# Tuning a minibinder against a MarR family regulator

The target is a MarR family transcriptional regulator from Actinomycetota. Its site is mostly helical and rich in arginine, with acidic, polar and a few nonpolar side chains mixed in.

Target sequence: MSRPEPVTDDPLTPEELERWTAWKHASDVVLERVRREVRTATGLSNADFGVLSIVADADGAVRQGRLCEETGWTQSRASNHLSRMERRELVEREVVPGGVLIHLTDEGRTLLGRARPVHAAAVRRHLLDRLDDDAHVAIARLADALG

The starting design is a helical minibinder of 94 residues: SEEEKNEAAREKAREVLPKAKEFLEKMEEFAKTHDVSFKFKDVLEDFTDAYEELTKAVENPKTPTEEILVAINQLLSLREELEKVHAQDYKAQQ

All structures and binding outcomes here come from computer prediction, and none is measured in an experiment. Each mutant is compared with its parent, the best design so far. Mutations always refer to the binder.

## Lys41Glu

What happens when a positive side chain in helix 2 turns negative?

Result: Predicted affinity falls sharply. The parent's Lys41 rests against target Glu32, while the mutant cannot be placed reliably. A glutamate here would probably face an unfavorable like charge.

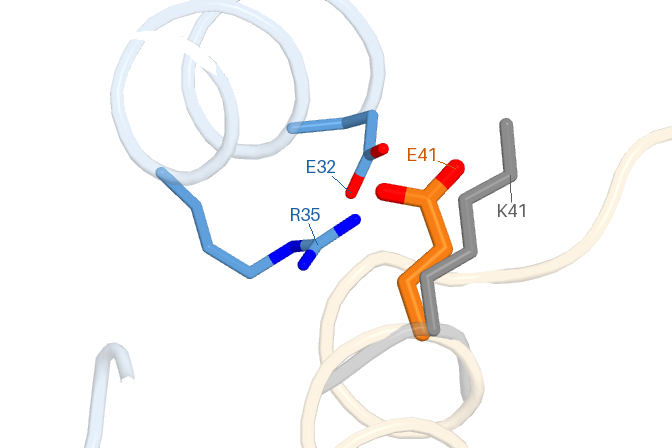
Lys41Glu overlaid on the parent's pose near target Glu32 and Arg35, with the old side chain gray, the new one orange and target residues blue. Each close-up shows one of several predicted models, with close polar atoms joined by dashes; a bond that most other predictions lack is treated as absent in the text.

## Glu53Arg

How does the opposite charge reversal fare farther along helix 2?

Result: The modelled interaction gets much weaker. Glu53 forms a salt bridge with target Arg84, and with arginine in its place no dependable binding pose emerges. Repulsion likely replaces attraction.

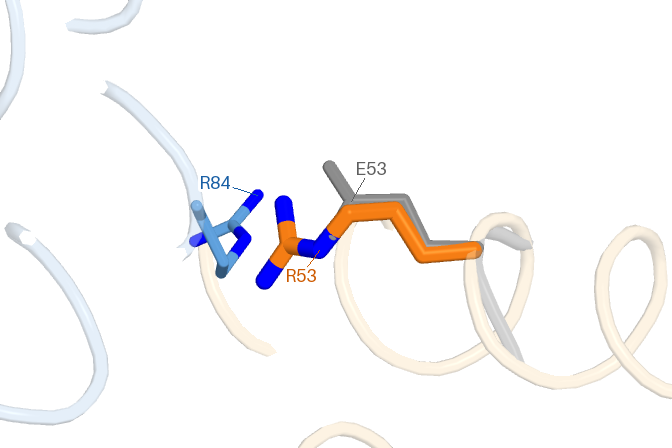
Glu53Arg overlaid on the parent's pose, with target Arg84.

## Ser77Phe

What does an aromatic ring do in place of a small serine in helix 3?

Result: Computed binding goes up. Serine only grazes target Ser76 and Asn80, whereas phenylalanine lies against both and against target Arg77. The added surface contact seems to outweigh a lost salt bridge between binder Glu67 and target Arg87. This mutant becomes the parent.

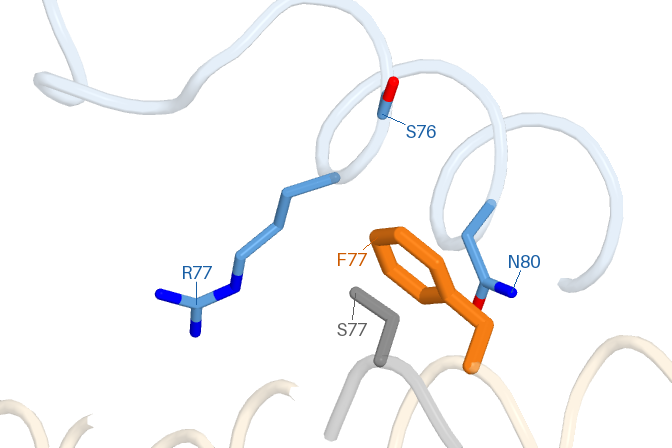
Ser77Phe with target Ser76, Arg77 and Asn80.

## Asp46Leu

Can a hydrophobic residue of similar shape replace an aspartate in helix 2?

Result: The mutation is predicted to be very harmful. Asp46 pairs with target Arg77, a charge interaction that leucine cannot supply, and the mutant's placement becomes uncertain.

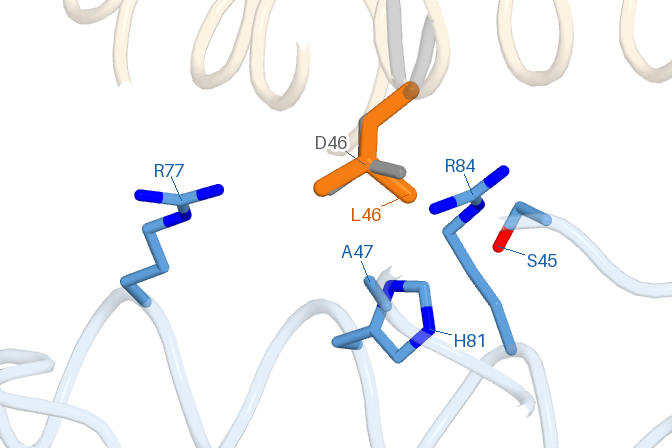
Asp46Leu overlaid on the parent's pose, with target Ser45, Ala47, Arg77, His81 and Arg84.

## Asp35Glu

Does it matter if an acidic loop residue grows by one carbon?

Result: Predicted affinity drops steeply. Asp35 bridges to target Lys24, although it also sits near the like charge of target Asp28. Glu35 keeps no consistent contact. Reach or loop shape may matter, but the contacts alone do not explain so large a drop.

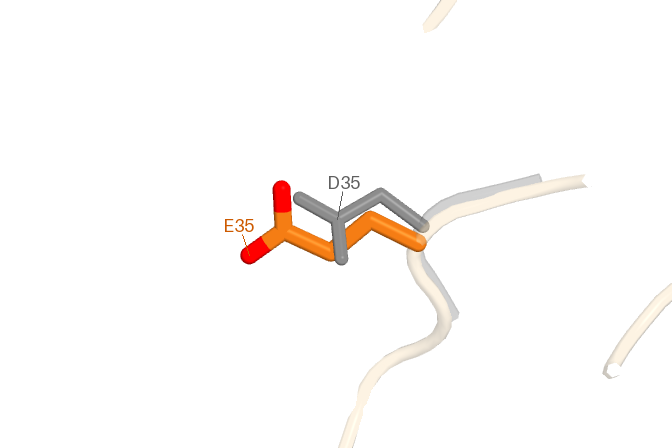
Asp35Glu with the parent overlaid on the new pose, and no target residue close enough to draw.

## Glu45Trp/Leu78Glu

What follows when helix 2 trades an acid for a large ring and helix 3 gains an acid?

Result: Computed binding goes down, and the pose shifts. Glu45 had a salt bridge to target Arg39, contact with Ser45 and a hydrogen bond to the Asn46 backbone. Tryptophan instead meets target Leu31, Arg35 and Asn46 and hydrogen-bonds to Glu32.

Binder position 78 exchanges contact with target Asn80 and Arg84 for salt bridges to Arg77 and Arg84. Elsewhere, binder Phe38 loses its contact with target Leu31. The new contacts apparently fail to repay the rearrangement, though neither mutation can be blamed alone.

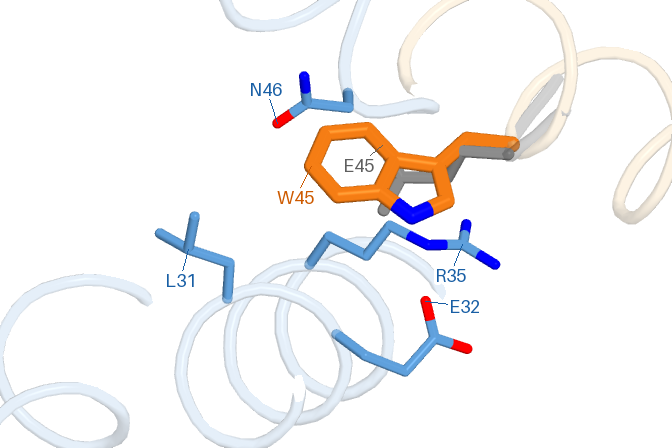
Glu45Trp with the parent overlaid on the new pose, showing target Leu31, Glu32, Arg35 and Asn46.

## Val70Glu

How does helix 3 respond when a valine becomes an acid?

Result: The modelled interaction gets stronger. Valine hardly reaches target Arg87, while glutamate forms a salt bridge with it and a hydrogen bond to target Ser83. Binder Phe38 and Lys41 also gain contact with target Glu32, while binder Asp35 and Asp42 lose salt bridges, so the benefit may not be purely local. Glu70 is carried forward.

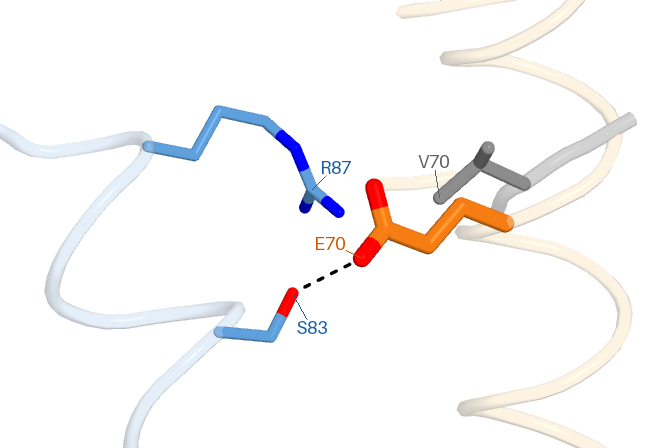
Val70Glu with target Ser83 and Arg87.

## Pro18Ala/Ala71Met

What comes of removing a proline from helix 1 while lengthening a side chain in helix 3?

Result: Predicted affinity rises. Met71 leans against target Arg87, where alanine made no lasting contact. Position 18 stays off the target, although alanine generally suits a helix better than proline does. Either mutation could contribute, and both enter the parent.

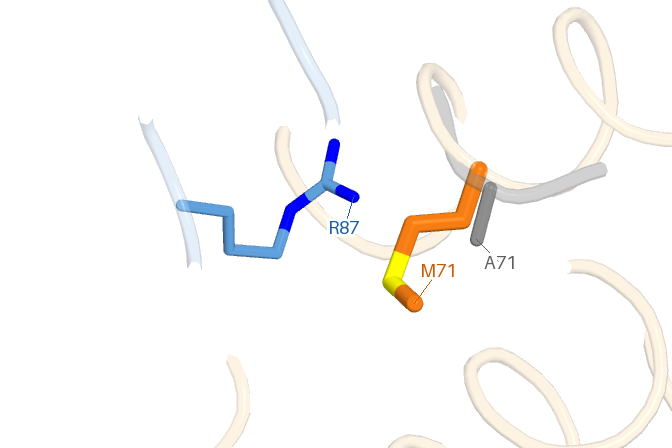
Ala71Met with target Arg87.

## Phe38Ala/Gln74Tyr

What if helix 2 gives up an aromatic ring and helix 3 acquires one?

Result: The pair is predicted to be severely harmful, and no trustworthy pose remains. In the parent, Phe38 touches target Asp28, Leu31, Glu32, Arg35 and Asn46, while Gln74 hydrogen-bonds with target Asn80, Ser83 and Arg87. Alanine would cover far less surface, and tyrosine might disrupt the polar network. Their separate effects are unknown.

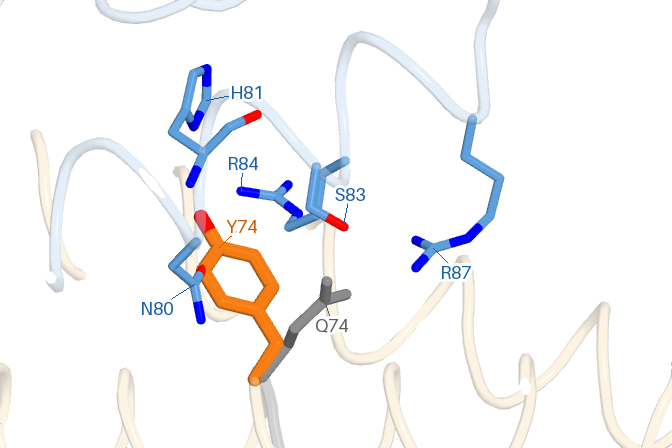
Gln74Tyr overlaid on the parent's pose, with target Asn80, His81, Ser83, Arg84 and Arg87.

## Glu53Asn/Leu78Ala

How does the design take a shorter, neutral side chain in each of helices 2 and 3?

Result: Computed binding goes down a long way. Asn53 merely brushes target Arg84, where glutamate made a salt bridge. Ala78 loses leucine's faint contacts with target Arg77, Asn80 and Arg84, and binder Asp42 loses its hydrogen bond to target Asn46. The missing charge is a plausible cause, but Leu78Ala may share responsibility.

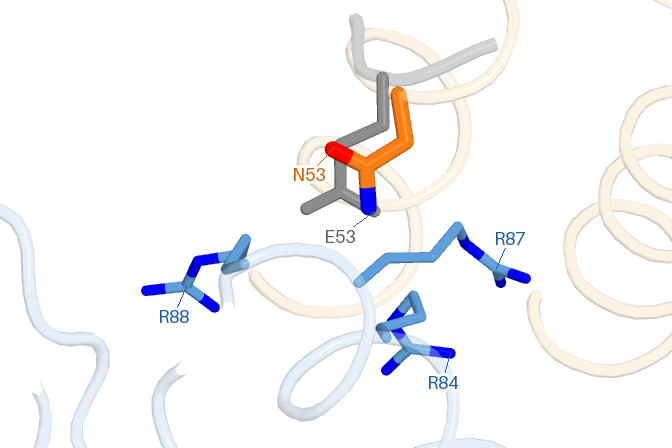
Glu53Asn with target Arg84, Arg87 and Arg88.

## Asp46Tyr/Phe77Tyr

What do tyrosines bring to these positions in helices 2 and 3?

Result: Predicted affinity falls heavily, with no clear pose to inspect. Tyr46 cannot reproduce aspartate's salt bridge to target Arg77. Tyr77 adds a hydroxyl to the ring that lay against target Ser76, Arg77 and Asn80. Given Asp46Leu, losing the acid could be enough, so this says little about Tyr77.

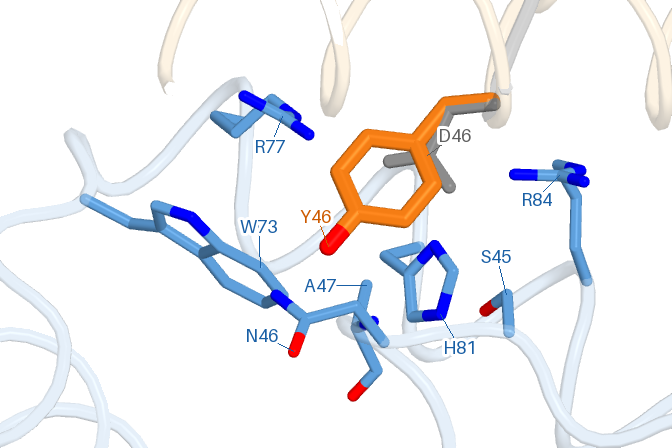
Asp46Tyr overlaid on the parent's pose, with target Ser45, Asn46, Ala47, Trp73, Arg77, His81 and Arg84.

## Glu70Asp

What happens when this helix 3 acid is shortened?

Result: Computed binding stays about the same. Aspartate gives up glutamate's links to target Ser83 and Arg87, and binder Gln74 also loses its hydrogen bond to Ser83. These interactions appear dispensable in this parent, which keeps Glu70.

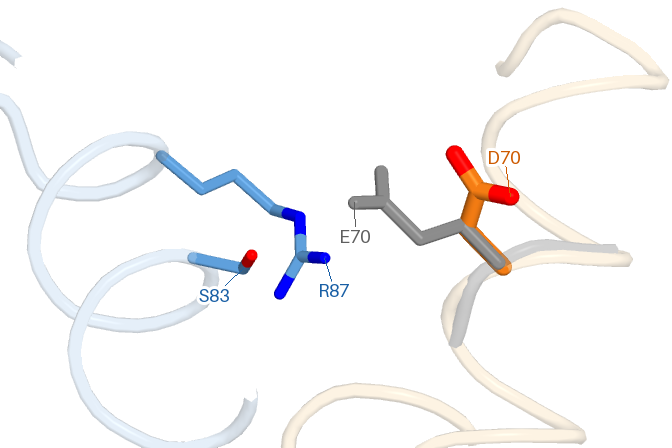
Glu70Asp with target Ser83 and Arg87.

## Asp49Asn/Gln74Arg

What is the effect of neutralizing an acid in helix 2 and adding a base in helix 3?

Result: The modelled interaction weakens greatly, and the binder's position is left in doubt. Asn49 cannot keep aspartate's salt bridge to target Arg39. Arg74 replaces a hydrogen-bonding glutamine with a positive charge near target Arg84 and Arg87. Both plausibly oppose binding to a basic surface, but neither is tested alone.

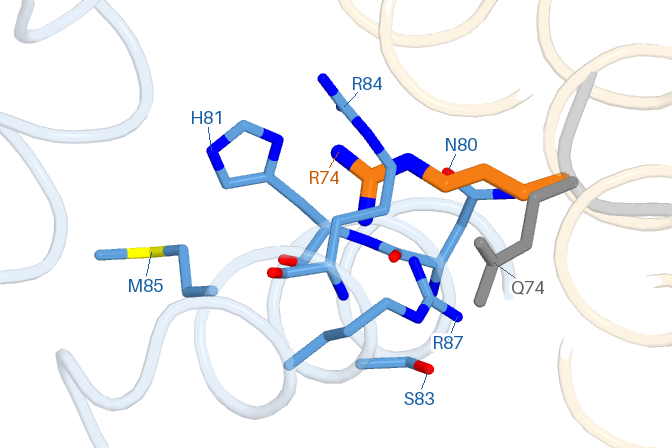
Gln74Arg overlaid on the parent's pose, with target Asn80, His81, Ser83, Arg84, Met85 and Arg87.

## Glu70Val

What does restoring the original valine in helix 3 do?

Result: The reversal is predicted to be harmless, with no real gain, so the parent stays. Valine loses the bonds to target Ser83 and Arg87 and only skims the latter, while binder Glu53 gains a salt bridge to Arg87. That bridge, or the Met71 now present, may explain why Glu70 matters less than when it was introduced.

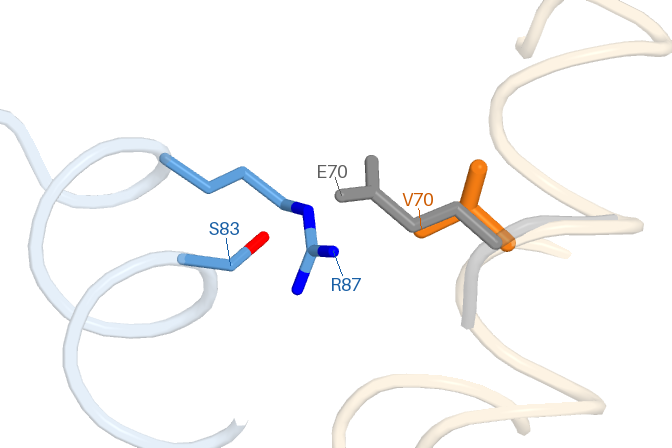
Glu70Val with target Ser83 and Arg87.

## Glu53Phe

Can an aromatic ring stand in for this helix 2 acid?

Result: Predicted affinity falls. Phenylalanine trades the salt bridge to target Arg84 for contact with Arg84, Arg87 and Arg88, while binder Asp46 gains bonds to target His81 and Arg84. These contacts may soften the loss relative to Glu53Arg, but the acid still seems the better partner.

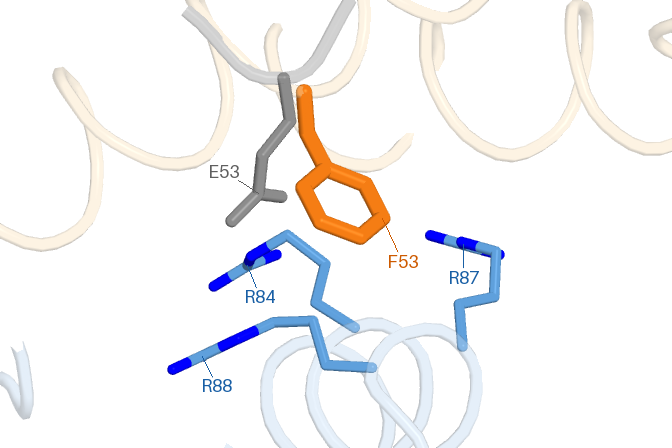
Glu53Phe with target Arg84, Arg87 and Arg88.

## Asp46Ala

What if this helix 2 aspartate is trimmed to a methyl group?

Result: Computed binding drops drastically. Alanine cannot pair with target Arg77, and the mutant finds no convincing pose. Since small and bulky replacements both fare badly, the lost carboxylate is the likeliest cause.

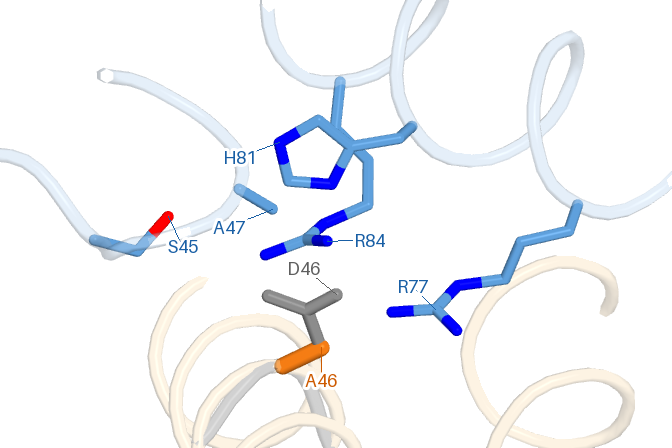
Asp46Ala overlaid on the parent's pose, with target Ser45, Ala47, Arg77, His81 and Arg84.

## What this target wants from a binder

The best design is Pro18Ala/Val70Glu/Ala71Met/Ser77Phe. Its predicted binding is far stronger than the starting design's, and its interface is modelled with confidence.

Final sequence: SEEEKNEAAREKAREVLAKAKEFLEKMEEFAKTHDVSFKFKDVLEDFTDAYEELTKAVENPKTPTEEILEMINQLLFLREELEKVHAQDYKAQQ

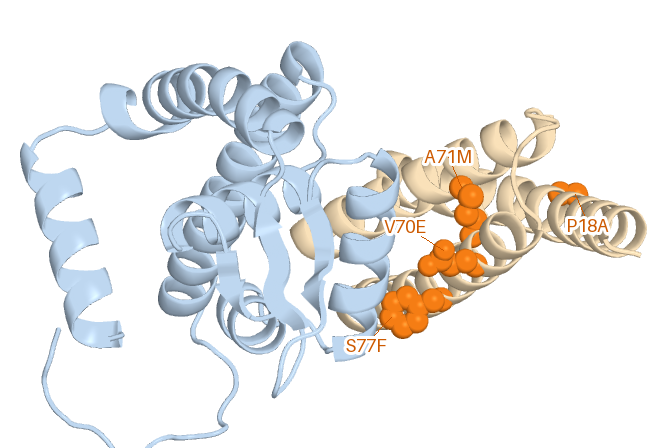
The final complex, with the target pale blue, the binder pale orange and side chains that differ from the start as orange spheres.

The predictions favor acids along binder helix 2 facing the target's arginines. The evidence is clearest for Asp46 opposite Arg77 and Glu53 opposite Arg84. Binder Glu45 and Asp49 also bridge to target Arg39, though they are changed only in paired mutants. Near target Glu32, the preference is for binder Lys41 over an acid.

The predictions also favor close surface contact from binder Phe77 and possibly Met71, which arrives together with Ala18. Binder Phe38 and Gln74 are well connected and look worth keeping, although neither is tested alone. Position 70 is flexible in the final design, accepting glutamate, aspartate or valine.

The changes to avoid, by these predictions, are removing the acid at binder position 46 or 53, placing like charges opposite each other, and lengthening the loop's Asp35 to glutamate.